# Side-chain choices for a minibinder against a DUF5655 protein

How does a small protein grip a surface where acids and bases sit among hydrophobic and aromatic groups? Water already solvates the charges well, so a binder that covers them must offer something in return while also fitting their nonpolar neighbours. This is the problem posed by a site spanning helices, strands and loops on a DUF5655 domain-containing protein from Flavobacteriales.

Target sequence: MKEENVNKLNALFSNLKSENQKLKESLEKKKSEDDLFIEGFKTLCKNFIDPKMQEFRRMLRQNGFGCKISFNEEIKNGLGINSQTNIKLQISRNVDSNFYTNDKFPHIMFVADKNLKRIVVHQDTIFQNGTGTAASKEKTYTLENLHEDDVEKEILESIENILVNK

Starting minibinder, 73 residues: GPLDAPPLIAEFERLIAEHAPKFQRIYEENGGTQQYYEFRDFALRLSDFKERGAPAEKFAELLARFKEFLARN

The two are predicted to dock like this:
């Protein structure tokens, strides 16, 4: 083989190796950023969202409504993310409700979208048929701009929508 | 059934006390974990049933679900 052709082939292999290394570094950076976002979301849940949900849970229960707070971790399938990390407040007209059934309950969720690096507020406000969902994707926050009074406002608005839509 | 709420409550409370340090540590180390929130919900539900004087069958059902949860975690 001509030396010129050997040198060209070696340059192609070197370039491929460099491109593969850059891809590996990019994927590691994305994973680290995603992990930091999720940890920041968990900190917001501990410091702001969960305490506020507990306040509303107490008031809801005092007024005859069943209420459950849950934290749901990301679920993946072979095609990607099947469900995203979230904290959810579910509401029932039955104070004795067992939320461990497959029944649908109106709720508010704060969803961590690690790809967008935003917190998405989602509502399901319908008791009546269990099939309709009020979309709330318009309301998004960053880790930095979701404050305690924003959390309180979002939960209250969701409860108003749930209770008015009886 | 021959179900009495006080023995069921006592068993439930014993299991809560036995496992609480583990789940509290999980919460403190990891924050917002699914396991912690589910454990807390069982404890809150037991407290709610006691306050309202729920029938023994409700305590039995809840205890069975709690034992299944503990077996998974």
């Amino acid at each position: 083989m001509k030396e010129e052709n050997v040198n060209k082939l070696n340059a192609l292999f070197s370039n491929l190796k460099s491109e593969n290394q850059k891809l590996k570094e990019s994927l590691e950076k994305k994973k680290s950023e995603d992990d930091l976002f999720i940890e920041g979301f968990k900190t917001l849940c501990k410091n702001f969202i969960d305490p506020k949900m507990q306040e509303f849970r107490r008031m809801l229960r005092q007024n005859g409504f069943g209420c459950k707070i849950s934290f749901n971790e990301e679920i993946k399938n072979g095609l990607g993310i099947n469900s995203q990390t979230n904290i959810k407040l579910q509401i029932s007209r039955n104070v004795d409700s067992n939320f461990y059934t497959n029944d649908k309950f109106p709720h508010i969720m704060f969803v961590a979208d690690k790809n967008l690096k935003r917190i998405v507020v989602h509502q399901d406000t319908i008791f009546q048929n269990g099939t309709g969902t009020a979309a709330s994707k318009e309301k998004t926050y960053t880790l930095e701009n979701l404050h305690e009074d924003d959390v309180e406002k979002e939960i209250l608005e969701s409860i108003e929508n749930i209770l008015v839509n009886k | 059934g021959p179900l009495d709420a006080p023995p069921l409550i006592a068993e439930f409370e014993r299991l809560i006390a036995e496992h609480a340090p583990k789940f509290q540590r999980i919460y403190e180390e990891n924050g917002g974990t699914q396991q912690y929130y589910e454990f807390r919900d069982f404890a809150l539900r037991l407290s709610d049933f006691k306050e309202r004087g729920a029938p023994a069958e409700k305590f039995a059902e809840l205890l069975a679900r709690f034992k299944e949860f503990l077996a998974r975690n």

Every structure and every effect on binding here is a computer prediction, not a measurement. Each variant makes one substitution in the baseline, the best binder so far, and that substitution is carried forward only if the variant ranks better.

## Y37→N

Can a small amide replace this tyrosine in the binder's second helix?

Result: The variant ranks far worse. Y37 lies against target D50, I69, F71 and I87, whereas with asparagine the binder has no reliable placement. The short, polar side chain probably cannot cover this largely hydrophobic patch.

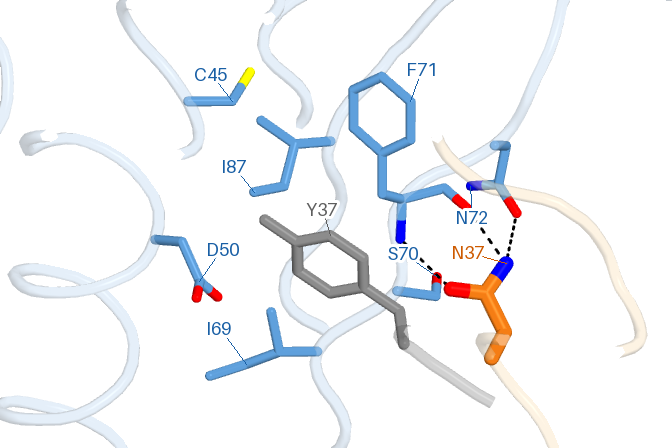
Y37→N, with the old side chain in gray, the new one in orange, and target residues including D50, I69, F71 and I87 in blue. In every panel, a dashed line is a polar contact in that particular model; the text follows the consensus of the predictions, so the two can differ.

## Y37→R

What about a long, charged side chain at the same position?

Result: Arginine also ranks far worse. The tyrosine's packing gives way to an uncertain binding mode, suggesting that length cannot stand in for a broad aromatic face.

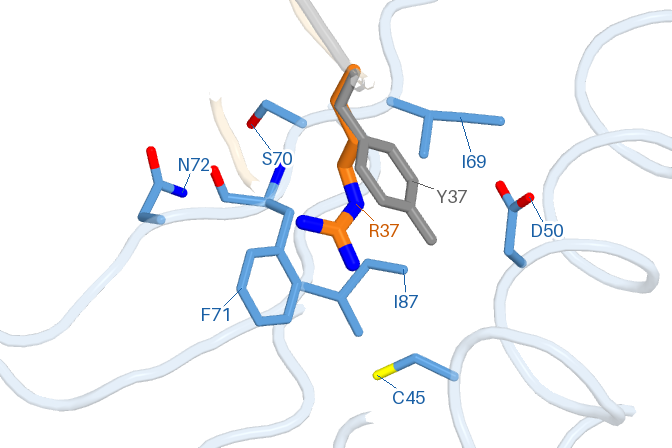
Y37→R, overlaid on the baseline's pose, near target D50, I69, F71 and I87.

## R40→Q

What happens when this arginine in helix 2 becomes neutral but stays polar?

Result: The design ranks worse. R40 forms a salt bridge with target D50, while glutamine only grazes D50 and nearby Q54. Binder Q34 also loses the hydrogen bond from its backbone to target E73. The missing charge pair is the likely main cost.

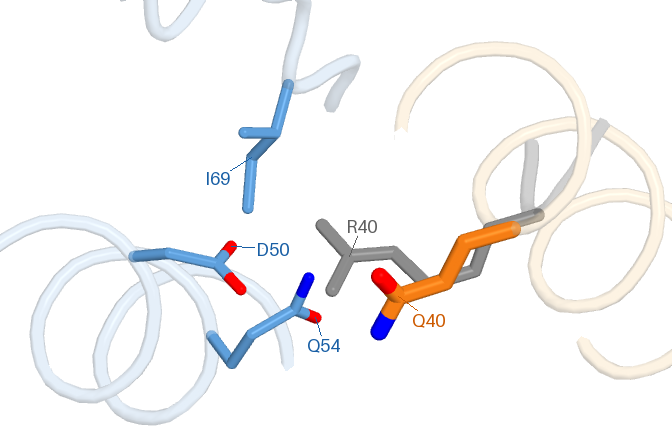
R40→Q beside target D50, Q54 and I69.

## D48→N

Further along helix 2, can an amide replace an acid of almost identical shape?

Result: This variant ranks far worse. D48 makes salt bridges with target R57 and R61 and rests against R61; with asparagine, no convincing complex emerges. Since size hardly changes, charge appears to matter.

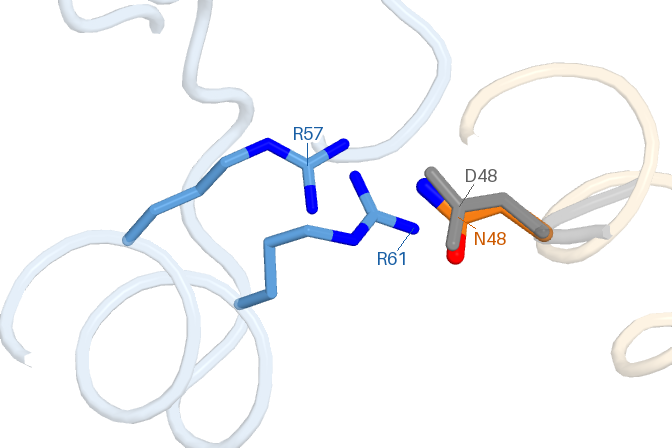
D48→N, overlaid on the baseline's pose, with target R57 and R61.

## R40→Y

How does a ring bearing a hydroxyl fare at binder position 40?

Result: Tyrosine ranks worse. It cannot reproduce arginine's salt bridge to target D50, and the binder's placement is too uncertain to assign it new contacts.

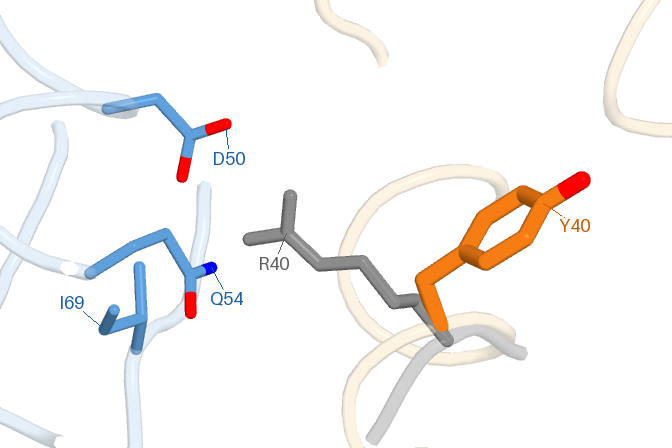
R40→Y with target D50, Q54 and I69.

## D48→E

What if the acid at binder position 48 grows by one methylene group?

Result: The ranking is about the same, so aspartate stays. Glutamate keeps the salt bridges to target R57 and R61, along with the packing against R61. These flexible arginines seem to accommodate either reach.

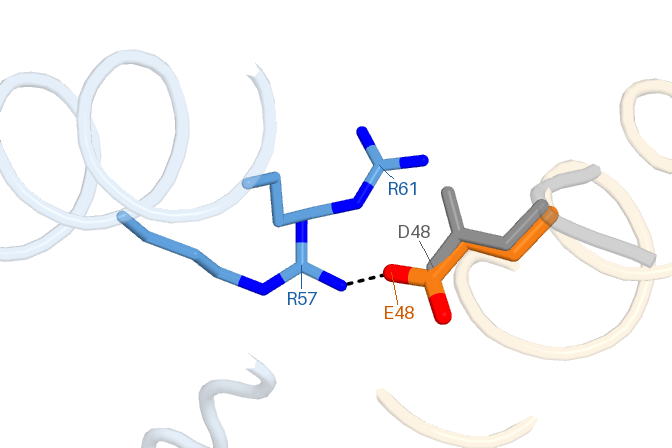
D48→E beside target R57 and R61.

## R40→E

How does the binder respond to reversing the charge at position 40?

Result: It ranks worse. The bridge to target D50 disappears, and glutamate finds no lasting contact, as one might expect of an acid placed near another acid.

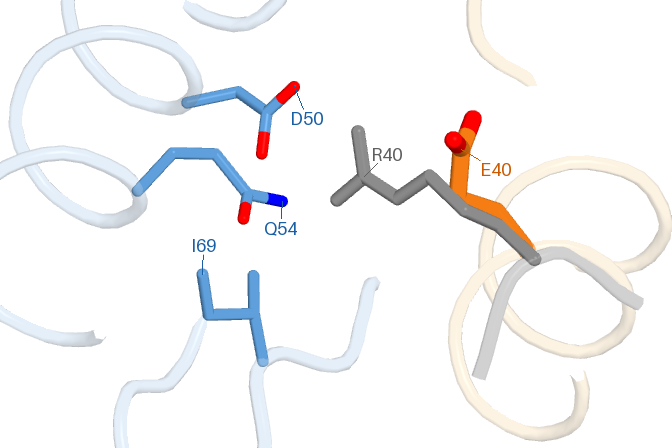
R40→E near target D50, Q54 and I69.

## D48→Q

Can the longer amide, glutamine, serve at binder position 48?

Result: Glutamine ranks far worse. The charge pairing with target R57 and R61 is removed, and no dependable bound arrangement remains. Similarly sized glutamate is tolerated, which again points to charge.

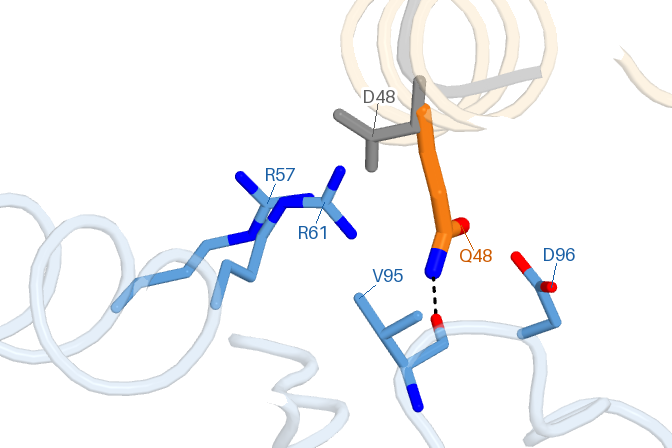
D48→Q with target R57, R61, V95 and D96.

## D41→I

What does a branched hydrocarbon do in place of this helix 2 aspartate?

Result: The variant ranks far worse. D41 lies against target K68 and hydrogen-bonds to target Y100, while the isoleucine variant cannot be placed with confidence. Losing the hydrogen bond is a plausible cause, though one substitution cannot separate polarity from shape.

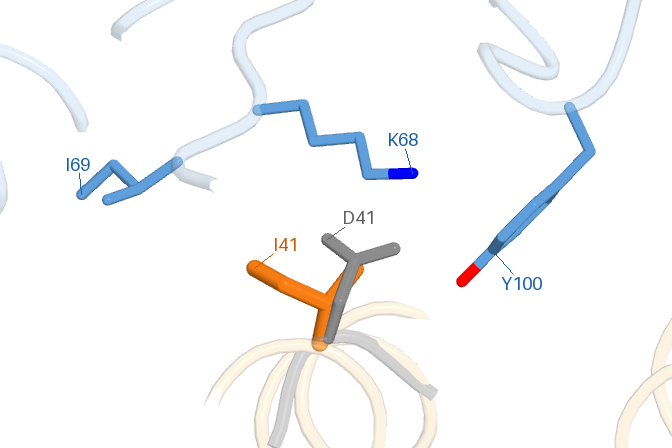
D41→I, overlaid on the baseline's pose, near target K68, I69 and Y100.

## Q35→H

Near the start of helix 2, does exchanging an amide for an imidazole matter?

Result: The two rank about equally, and Q35 stays. Glutamine only brushes target E73 and histidine makes no consistent contact, so there seems little to lose here.

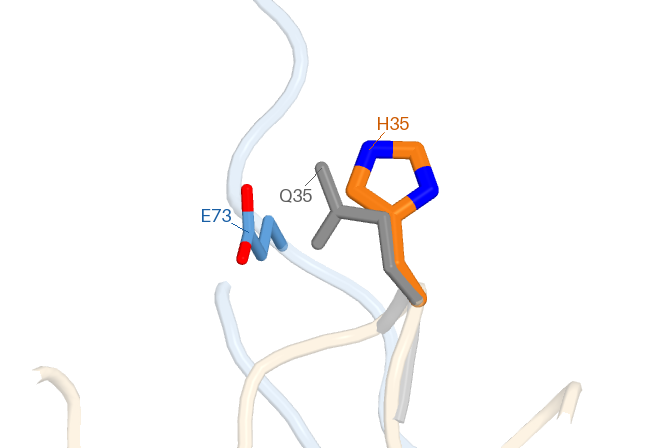
Q35→H near target E73.

## R40→F

How does a wholly nonpolar ring fare at binder position 40?

Result: Phenylalanine ranks far worse, with an unresolved binding mode. Like glutamine, tyrosine and glutamate, it forfeits the salt bridge to target D50. The contacts do not explain why its penalty is larger.

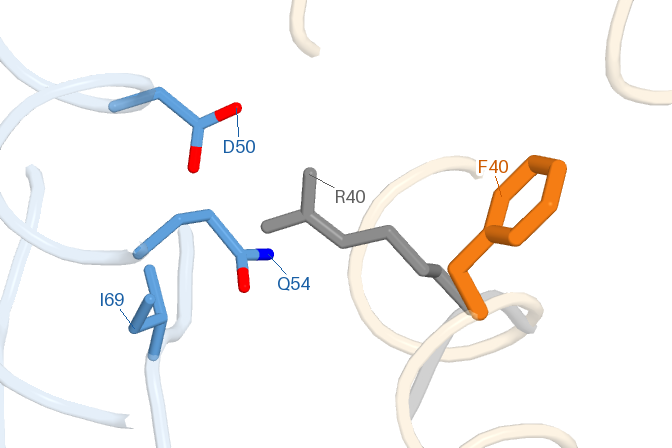
R40→F, overlaid on the baseline's pose, with target D50, Q54 and I69.

## D48→Y

Can an aromatic side chain take over at binder position 48?

Result: The design ranks worse, and its position on the target is uncertain. Rings can stack against arginine, but this one apparently cannot make up for the salt bridges to target R57 and R61. Why it costs less than the amides is unclear.

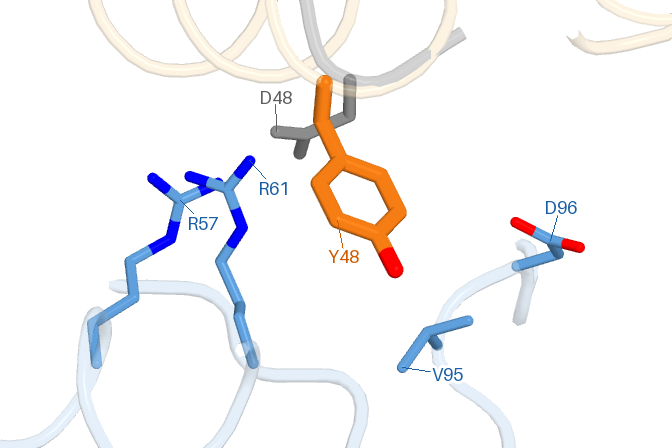
D48→Y near target R57, R61, V95 and D96.

## R65→F

In helix 3, what follows from trading an arginine for phenylalanine?

Result: This variant ranks far better and becomes the baseline. R65 packs against target Y100, whereas F65 meets N98, Y100 and T101 of that target loop. Binder L62 also gains contact with Y100, and binder R45 gains a hydrogen bond to the backbone of target C67. A flat, uncharged ring probably fits the loop more closely and is cheaper to take out of water.

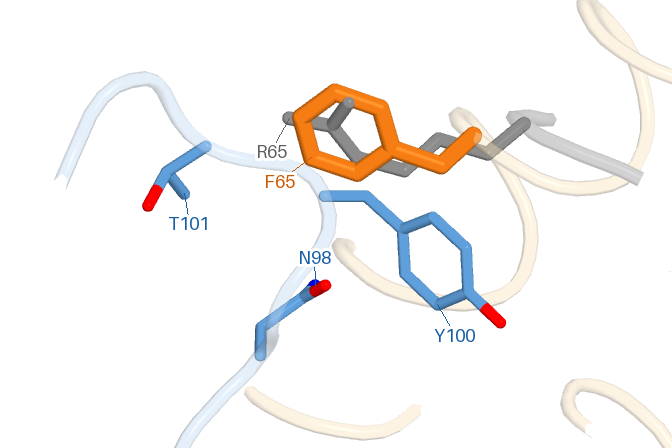
R65→F beside target N98, Y100 and T101.

## D48→A

With F65 in place, what happens if binder position 48 shrinks to a methyl group?

Result: Alanine ranks far worse than the new baseline. It scarcely reaches target R57 and R61, the aspartate's salt-bridge partners, and binder F65 loses its packing against target N98. Binder R45 picks up contact with N98 and a hydrogen bond to the backbone of target S97, apparently too little to compensate.

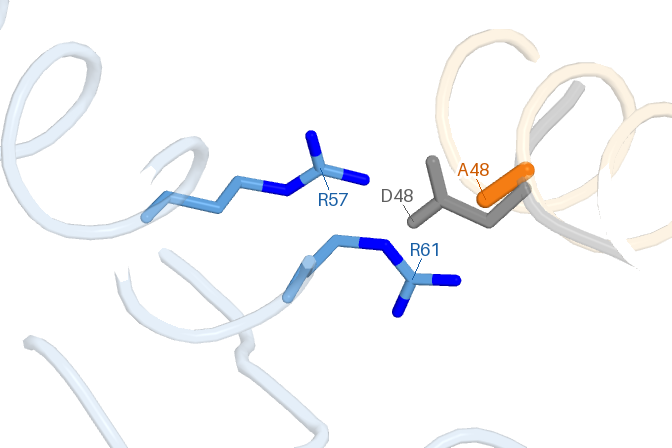
D48→A with target R57 and R61.

## D48→N alongside F65

Does asparagine behave differently on this baseline?

Result: Once more it ranks far worse. N48 touches and hydrogen-bonds to target R61, but the salt bridges to R57 and R61 are gone, as is the packing of binder F65 against target N98. A neutral hydrogen bond seems a poor substitute for charge pairing here.

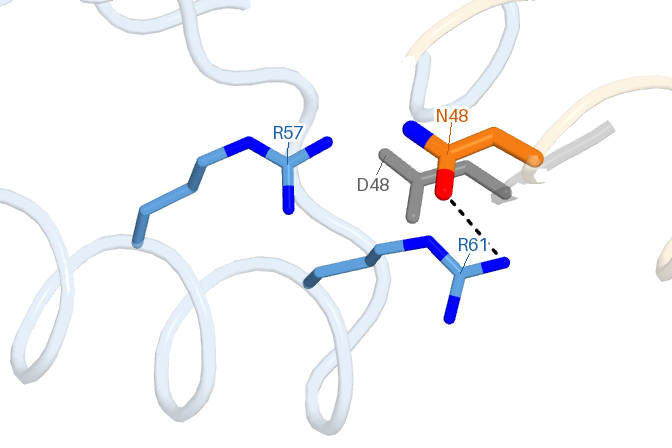
D48→N beside target R57 and R61.

## A54→I

What does extra hydrophobic bulk do in the loop between binder helices 2 and 3?

Result: The variant ranks worse. A54 has no steady partner, while isoleucine reaches target D96. Binder R52 trades its salt bridge with D96 for packing against target R61 and a hydrogen bond to that residue's backbone, and binder Y37 loses contact with target S70. The added contact may not repay these wider shifts.

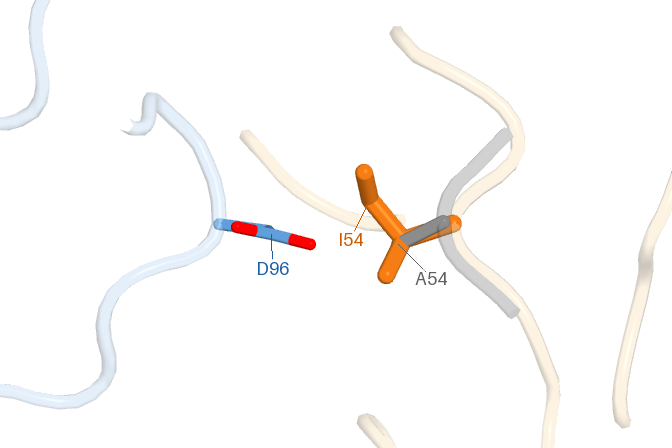
A54→I near target D96.

## G32→P

What if flexible glycine becomes proline in the loop leading into helix 2?

Result: Proline ranks better and joins F65 in the baseline. Glycine only skims target F71, but P32 nestles against target K42, K46 and F71, and its backbone hydrogen-bonds to K42. Binder Y37 gains a hydrogen bond to target D50, although binder Q34 loses its packing against F71 and its hydrogen bond to the backbone of target E73. Proline probably helps by adding nonpolar surface and restricting the loop's motion.

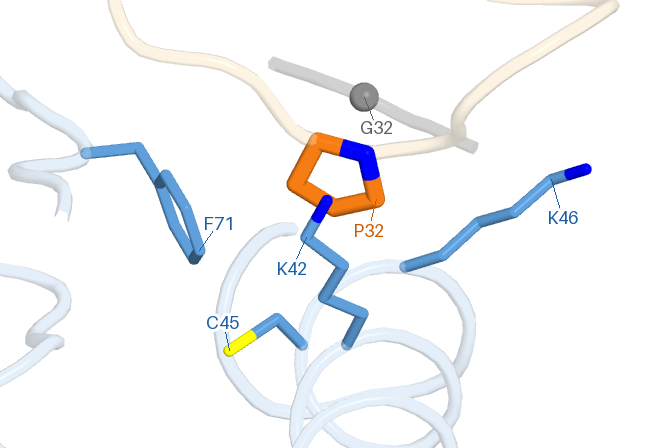
G32→P with target K42, C45, K46 and F71.

## R52→A

At the far end of helix 2, what comes of trimming arginine to alanine?

Result: The design ranks better, so A52 is kept. Alanine retains arginine's contact with target V95 but gives up the salt bridge to target D96. Binder D48 now also meets V95, and binder Q34 recovers its hydrogen bond to the backbone of target E73. Binder E38 exchanges a salt bridge with target K68 for packing against target Y100. In the starting design R52 lies close to target R61, so relief of like-charge repulsion may contribute, though the contacts do not settle the cause.

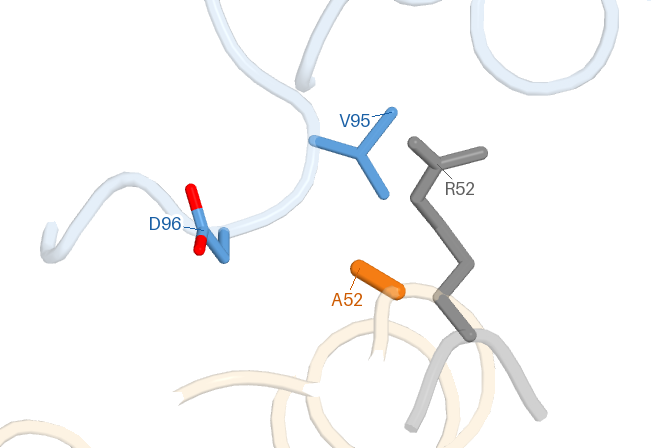
R52→A beside target V95 and D96.

## R65→F, G32→P and R52→A together

The best design overall carries these three substitutions. It ranks far better than the start, and its interface is predicted with confidence.

Final sequence: GPLDAPPLIAEFERLIAEHAPKFQRIYEENGPTQQYYEFRDFALRLSDFKEAGAPAEKFAELLAFFKEFLARN

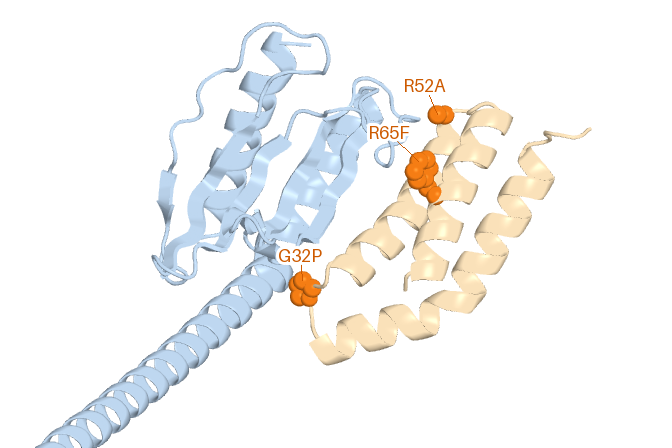
The whole final complex, with the target in pale blue, the binder in pale orange, and the side chains that differ from the start as orange spheres.

## What does this target want from a binder?

The predictions favor a second helix that matches the target's chemistry patch by patch. Tyrosine at binder position 37 covers target I69, F71 and I87, arginine at 40 pairs with target D50, and aspartate at 41 hydrogen-bonds to target Y100. Position 48 calls for an acid, either aspartate or glutamate, facing target R57 and R61.

Around that core, the predictions favor nonpolar side chains: phenylalanine at 65 against the target's Y100 loop, which gives the largest gain, proline at 32 against target K42, K46 and F71, and a small alanine at 52 beside target V95.

They disfavor replacing the ring at 37 with an amide or a charge, removing the charges at 40 or 48, and placing isoleucine at 41 or 54. A contact is best judged with its neighbours, since in these models the salt bridges at 40 and 48 are worth protecting while the one at 52 can go.